# Substitutions in a minibinder against PilW

The target is PilW, a type IV pilus biogenesis and stability protein from Pseudomonadota: MLTACDPAAGPSSNKNIRPSRGTNEVAQANLNLAIAYLKEGKYENALENLEKAKLADPGHSATYNVLGLLYQQINEPKKAEQNYKKAISLNSNDSSTMNNYGNFLCGQDRLEEALNTFSNAANNPLYATPEIALTNAGSCLYNNHKKSEAKEKFQEALQINPKVPQALIRMSEFALDDFNYLSARAYLQRFQEVSRHTARSLWLGIQIERELGDKDAVSSYALLLKNSFPDSDETAILLESKVK

The starting design is a 94-residue minibinder: SFSDGVDFGKGITDDIPAWLKDFKELAKEKGLDGKADYVLIFVLIELQRGETLEEILDEMVEEVRSNPEYAPHAEDFREIYREALRRYRRRRRQ

Modelled complex:
């Protein structure tokens, strides 16, 4: 007989009975705590919990993804890459790790490897957010002076998710550089609908509206920039240009 | 910032990391930051099992009381948990 009623069990539920911890459960909990420490910049605490996660379950691939992120952050690139590769070897369909590894490769000036890795991440049909990898690929191409290819990646990302703020602001910048000022304004307006302004987006607004001759819009953007981001480089540039 | 373009993978929702930060800060205010991880590991395991932060409170207090090293702090951790839960509820109402 597989089931026997426990007459001592109350009507509430089995919630008062705490099952023993599994090795995977312990690994994931330590990993989640380490991520919280990483976001706070507490790298020693993060590493301690990552080592506990690894000891609890050495096959838990997500542990090695986050170790890769930690070692990248503290400028240990050999250890970062070893851990990213370990995570992918344990789970060959891990698009989250491939996205992060692509960013790492790009920061190491390994452009072709980065692009292939982002493509592998984005082409996985089980990846919930492939537009992240496409946007990162676009940023990597842009930083490597491949403007036309970067534009294509941002457009591809926006076909999947039309509200990606990083792609919208970059497309606005491309339009400005190409003297397409109305398109630049339209992209920036779309950015404003889905994201709060940054110093960069306000500075971009100033540049666009200067070209369009809308002095009231320029004054409004400039006031917001100075008031919201007084210590930004963009505010410094604005204040230095006032003598014009 | 650490978060731009980074993908931590499937895990807890974005508002749970904010709750964890609040819990740790509140624990630090009571001088309990060195003991907070024990409690947080319990809470995280119960979250992974499908429990809500609301459902875990009494279970967390019982877990703390069952461990002699942590039992003297059970009411402090109850108070810390309740305040962190209050902040979490406010964020969800927006």
């Amino acid at each position: 007989m597989l089931t026997a009623c426990d007459p001592a069990a109350g009507p509430s539920s089995n919630k008062n009975i705490r099952p023993s911890r599994g090795t995977n459960e312990v690994a994931q909990a330590n990993l989640n705590l380490a991520i919280a420490y990483l976001k706070e910049g507490k790298y020693e605490n993060a590493l301690e919990n990552l080592e506990k996660a690894k000891l609890a379950d050495p096959g838990h691939s997500a542990t090695y993804n986050v170790l890769g992120l930690l070692y990248q952050q503290i400028n240990e690139p050999k250890k970062a890459e070893q851990n990213y590769k370990k995570a992918i070897s344990l789970n060959s369909n891990d698009s989250s790790t491939m996205n992060n590894y692509g960013n790492f490769l790009c920061g190491q000036d390994r452009l072709e490897e980065a692009l292939n890795t982002f493509s592998n991440a984005a082409n996985n049909p089980l990846y919930a957010t492939p537009e992240i990898a496409l946007t990162n690929a676009g940023s990597c191409l842009y930083n490597n002076h491949k403007k036309s290819e970067a534009k294509e990646k941002f457009q591809e990302a926006l076909q999947i998710n039309p509200k990606v703020p990083q792609a919208l602001i970059r497309m606005s910048e491309f339009a400005l550089d190409d003297f397409n000022y109305l398109s630049a304004r339209a992209y920036l307006q779309r950015f404003q609908e889905v994201s709060r302004h940054t110093a960069r987006s306000l500075w971009l607004g100033i540049q666009i509206e200067r070209e369009l001759g809308d002095k009231d819009a320029v004054s409004s953007y400039a006031l917001l920039l100075k008031n919201s981001f007084p210590d930004s480089d963009e505010t410094a540039i604005l204040l230095e240009s006032k003598v014009k | 910032s650490f978060s731009d373009g980074v993908d931590f993978g499937k895990g807890i929702t974005d508002d749970i990391p904010a709750w964890l930060k609040d819990f740790k800060e509140l624990a630090k205010e009571k001088g309990l930051d060195g003991k907070a991880d024990y409690v947080l590991i319990f809470v995280l395991i119960e979250l992974q099992r499908g429990e809500t932060l609301e459902e875990i409170l009494d279970e967390m207090v019982e877990e703390v009381r069952s461990n002699p090293e942590y039992a003297p702090h059970a009411e402090d951790f109850r108070e810390i948990y309740r305040e962190a839960l209050r902040r979490y509820r406010r964020r969800r109402r927006q």

The site on PilW is mostly helical. The binder's N-terminal loop lies across target I35, L38 and L69 and hydrogen-bonds to several asparagines. The binder's second helix covers target A29, N32 and L33 and reaches a loop carrying R18 and R21, while its first helix meets target Y37 and E40. Every structure and outcome here is computed, and none comes from a measurement.

## Step 1: G5R

Q: I can only afford variants predicted to improve binding. Does G5R qualify?

A: It doesn't; predicted binding falls far below that of the starting design. In the binder's N-terminal loop, the backbone of G5 hydrogen-bonds to target N99, N103 and N136. Arginine keeps the first two bonds but loses the third. Elsewhere, binder D37 stops nestling against target Y37, and binder E62 loses its salt bridge to target R18. Glycine probably allows a close approach that a long side chain obstructs, so G5 stays.

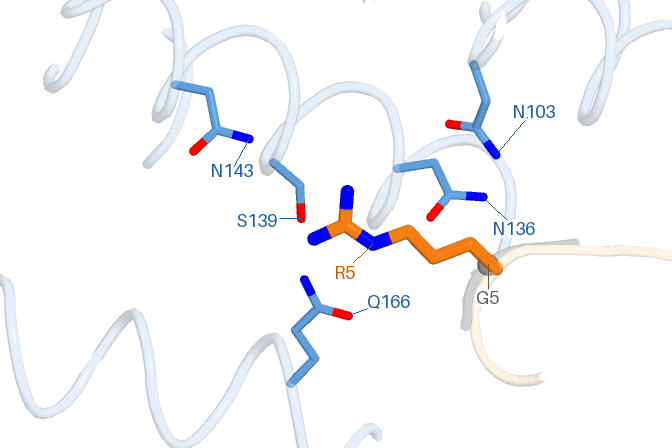
G5R near target N103, N136 and Q166, with the old side chain in gray, the new one in orange and target residues in blue. Dashes in these pictures mark polar contacts in a single prediction; some don't hold up in repeat predictions, and the text doesn't count them.

## Step 2: T13S

Q: What does T13S do to predicted binding?

A: Improvement. Neither threonine nor serine makes a lasting target contact at this loop position, and the salt bridge from binder E62 to target R18 disappears, so the contacts don't explain the gain. Removing threonine's branching methyl group may let the loop settle more easily. T13S is carried forward.

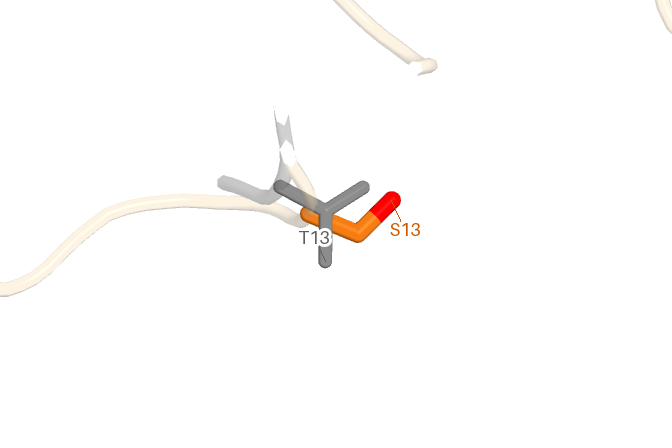
T13S, with no target residue close enough to be drawn.

## Step 3: I45L

Q: Is I45L expected to bind better or worse than the best design so far?

A: Neither; about the same. From the binder's second helix, isoleucine rests against target R21, E25 and A29, and leucine meets the same three. The two side chains match in size and hydrophobicity, and the position seems indifferent to where they branch. I45 is kept.

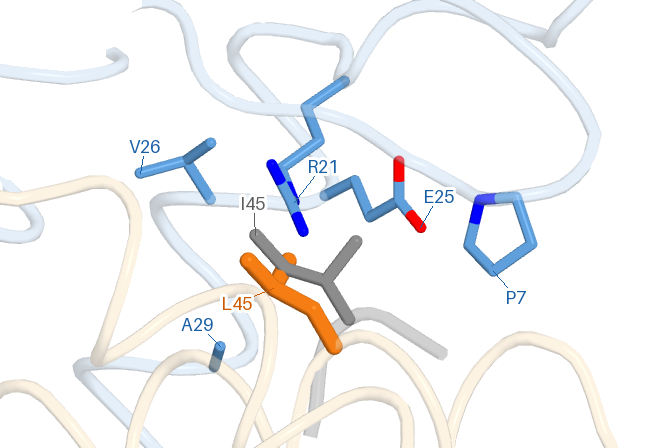
I45L among target R21, E25, V26 and A29.

## Step 4: G11Q

Q: In which direction does G11Q shift predicted affinity?

A: Neither direction; it is essentially unchanged. G11, in the binder's N-terminal loop, only grazes target N32. Glutamine also brushes target I35 but forms no firm contact with either. There appears to be room for a side chain here, though this one finds little to hold. G11 stays.

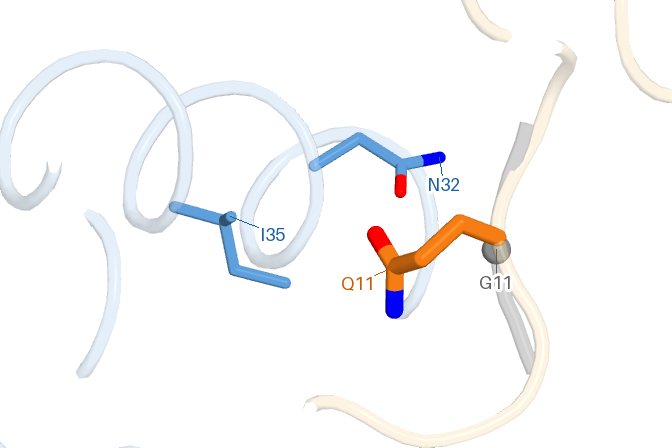
G11Q beside target N32 and I35.

## Step 5: K24E

Q: In the model, does K24E tighten or loosen the complex?

A: Neither; the modelled complex is about as tight as before. K24, in the binder's first helix, leans on target Y37 and forms a salt bridge with target E40. Glutamate gives up the bridge, stays against Y37 and adds a hydrogen bond to it. Binder D37 and I41 lose their close fit with target Y37 and L33, respectively. The new bond may offset the losses, or the bridge may be worth little. The substitution is not kept.

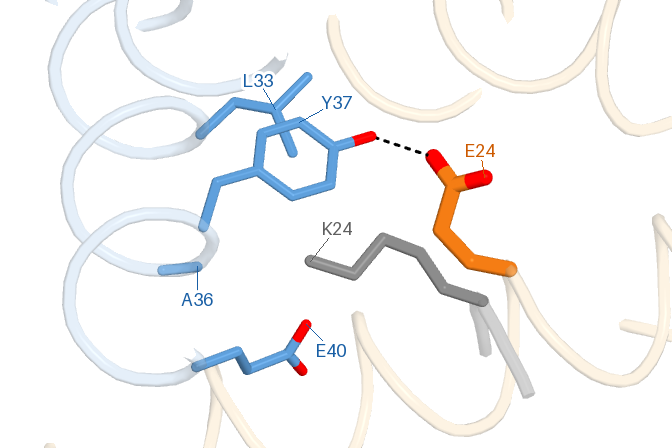
K24E near target Y37 and E40.

## Step 6: G9S

Q: Where does G9S land in predicted binding, relative to the best design so far?

A: Below it. Binder G9 sits in the loop, in light contact with target N65 and S96, and serine adds only a faint touch on target D94. Binder F42 gains contact with target R18, but binder D7 loses its backbone hydrogen bond to target N65. Even a small side chain may shift the loop enough to disturb that nearby bond. G9 is retained.

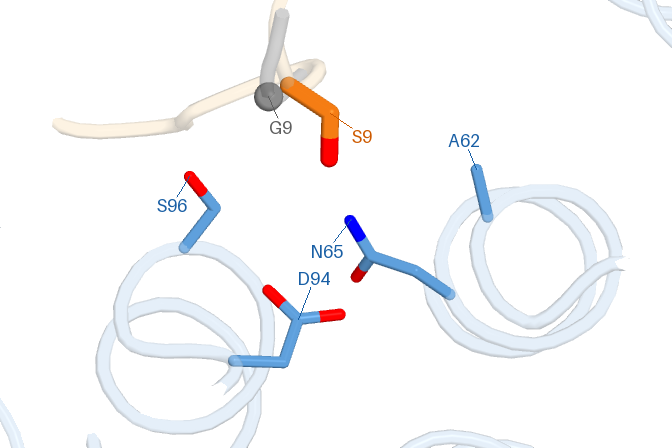
G9S near target N65, D94 and S96.

## Step 7: I45K

Q: With a budget only for predicted improvements, does I45K make the cut?

A: It doesn't; predicted binding drops steeply. Isoleucine in the binder's second helix fits against target R21, E25 and A29, whereas the lysine variant cannot be placed reliably on the target, so its contacts are unknown. Since leucine is tolerated, the position probably needs a hydrophobic side chain, even with the acidic target E25 close by. I45 stays.

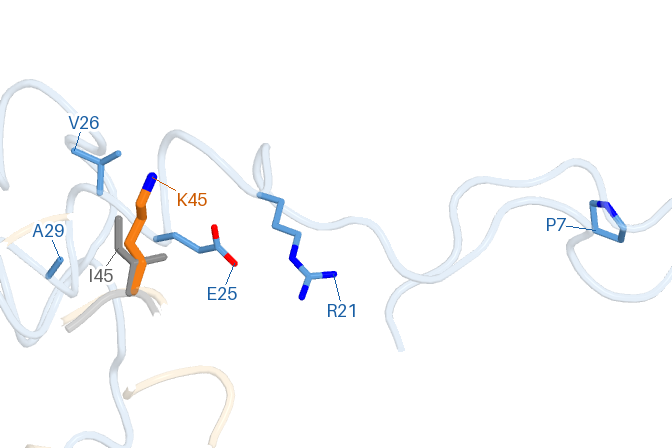
I45K with target R21, E25, V26 and A29.

## Step 8: L40K

Q: What verdict describes the predicted effect of L40K on binding?

A: Decline, and a large one. Binder L40, in the second helix, presses against target L33. Lysine only skims L33 and target Y37. The likely cost is trading a snug contact between two leucines for a charged group that prefers water. L40 is kept.

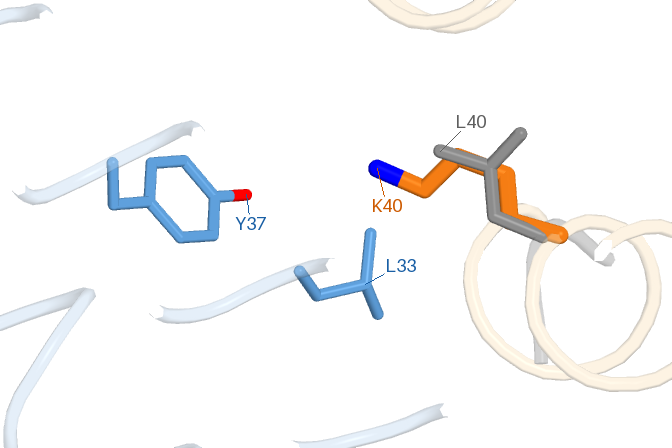
L40K beside target L33 and Y37.

## Step 9: K24G

Q: Would K24G be predicted to bind better or worse than the best design so far?

A: Better. Glycine removes the first-helix lysine's contact with target Y37 and its salt bridge to target E40, and makes no lasting contact of its own. The contacts therefore don't account for the gain, though losing a long side chain might let the helix sit more comfortably. Together with K24E, this suggests that the bridge is dispensable. K24G joins T13S.

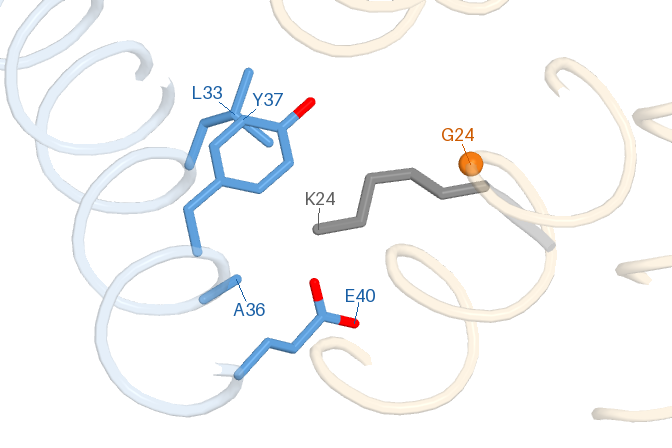
K24G near target A36, Y37 and E40.

## Step 10: L44K

Q: Which way is affinity expected to move with L44K?

A: Downward, and by a long way. L44, in the binder's second helix, sits against target A29, N32 and L33. With lysine, the model finds no dependable arrangement of the complex. Burying a charge against this largely nonpolar patch, with no acidic residue among the three, is probably too costly. L44 stays.

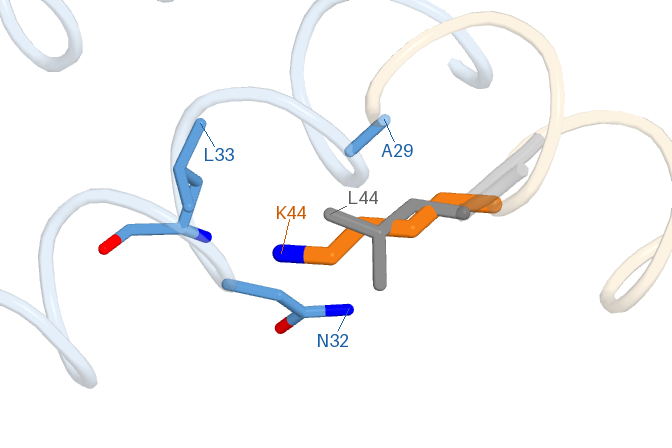
L44K with target A29, N32 and L33.

## Step 11: F2I

Q: Does F2I make the modelled complex tighter or looser?

A: Neither, to any real degree. Near the start of the binder's loop, phenylalanine lies against target L38 and Q73, and isoleucine preserves both contacts. A sizeable hydrophobic side chain seems sufficient, with or without an aromatic ring. F2 remains.

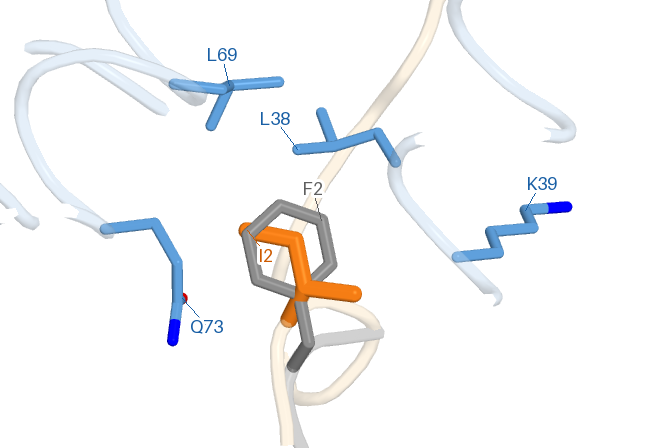
F2I near target L38, L69 and Q73.

## Step 12: L44Y

Q: Where do the predictions place L44Y against the best design so far?

A: Far below it. Tyrosine keeps the second-helix leucine's contacts with target A29 and N32 but loses target L33. Binder I12 gains contacts with target L31 and I35, while binder K21 parts from target E40 and binder Q48 no longer rests on target A29. The larger ring probably pushes the interface out of register. Taken with L44K, this points to a need for both nonpolar character and moderate size, so L44 is kept.

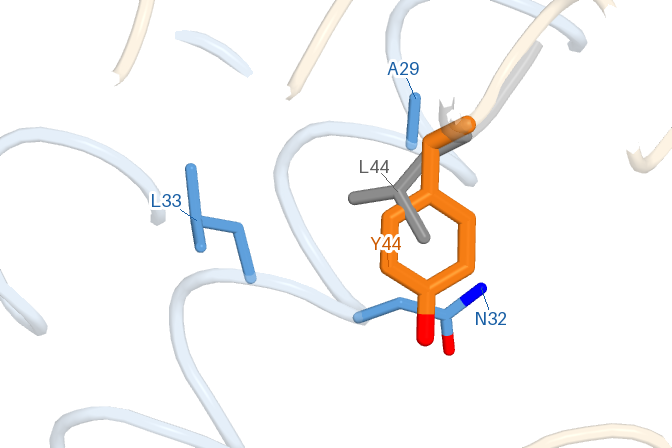
L44Y against target A29, N32 and L33.

## Step 13: E59W

Q: If I can pay only for variants predicted to bind better, does E59W qualify?

A: It doesn't; predicted binding is flat. E59, in the binder's third helix, just reaches target R18, while tryptophan lies firmly against it, as aromatic rings often do with arginine. Binder E46 also gains contact with R18, binder E51 forms a salt bridge to it, and binder F2 meets target L69. Extra contact with an arginine on a possibly mobile loop may be worth little. E59 stays.

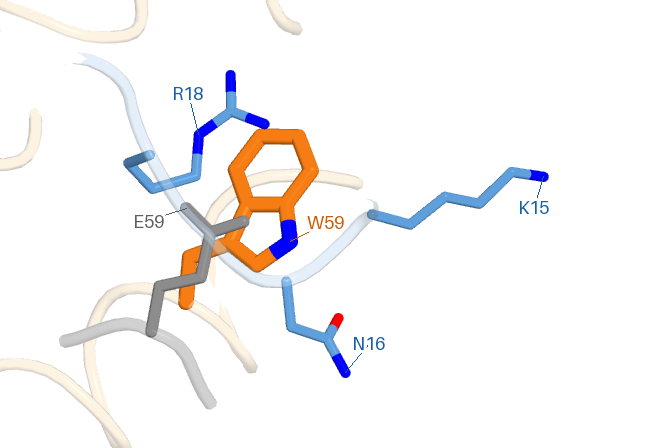
E59W near target K15, N16 and R18.

## Step 14: P17V

Q: Sum up the predicted binding consequence of P17V.

A: Improvement. P17, in the binder's first helix, has no lasting contact with the target. Valine settles against target A36, and binder D14 gains a salt bridge to target K39. A small hydrophobic side chain suits alanine's methyl group, and replacing proline restores a backbone NH, which may help the helix align. P17V is carried forward with T13S and K24G.

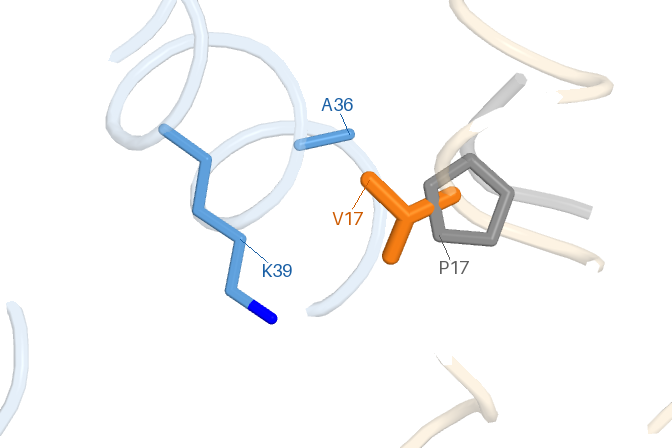
P17V beside target A36 and K39.

## Step 15: F42E

Q: Compared with the best design so far, is F42E expected to bind better or worse?

A: Neither; the two come out about level. In the binder's second helix, F42 lies against target R18. Glutamate instead forms a salt bridge with target R21, and binder I45 loses contact with target A29. An aromatic ring and an acid can each partner an arginine, and the gain and losses seem to cancel. F42 is kept.

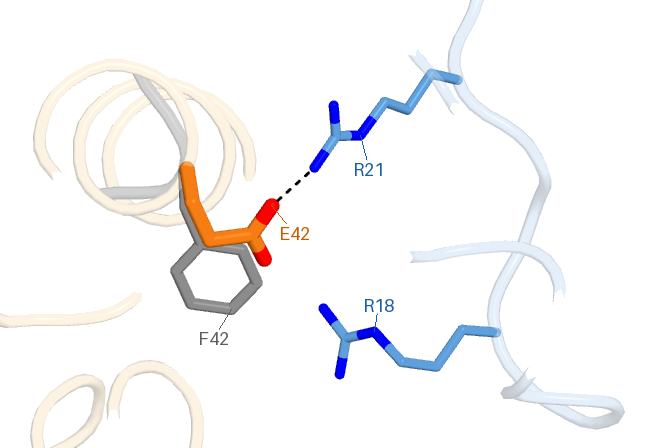
F42E near target R18 and R21.

## The resulting design

The best design overall carries T13S/P17V/K24G and is predicted to bind far better than the start, with a confidently modelled interface.

Its sequence is: SFSDGVDFGKGISDDIVAWLKDFGELAKEKGLDGKADYVLIFVLIELQRGETLEEILDEMVEEVRSNPEYAPHAEDFREIYREALRRYRRRRRQ

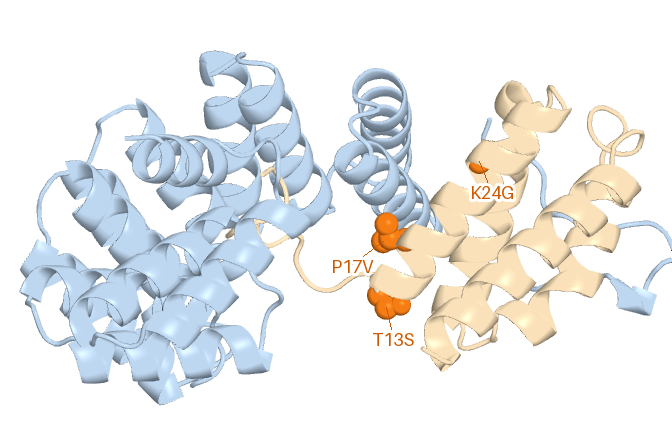
The whole final complex, with the target in pale blue, the binder in pale orange and the side chains that differ from the start as orange spheres.

## What PilW wants from a binder

The predictions favor a hydrophobic face on the binder's second helix, with L40, L44 and I45 covering target A29, L33 and their neighbours. Lysine at any of the three, or tyrosine at 44, is heavily penalized, while leucine serves as well as isoleucine at 45. Binder I41, Q48 and R49 also contact the target, but go untested.

In the binder's N-terminal loop, the predictions favor glycine at 5 and 9, apparently to preserve backbone hydrogen bonds from binder G5 and D7 to the target's asparagines. Position 2 accepts either phenylalanine or isoleucine against target L38.

The binder's first helix does better in the model with valine at 17, facing target A36, and glycine at 24. Serine is preferred to threonine at 13, although the contacts explain neither that gain nor the one at 24. New contacts with target R18 and R21 bring no net predicted benefit, so they look less important than protecting the hydrophobic patch and the close fit of the loop.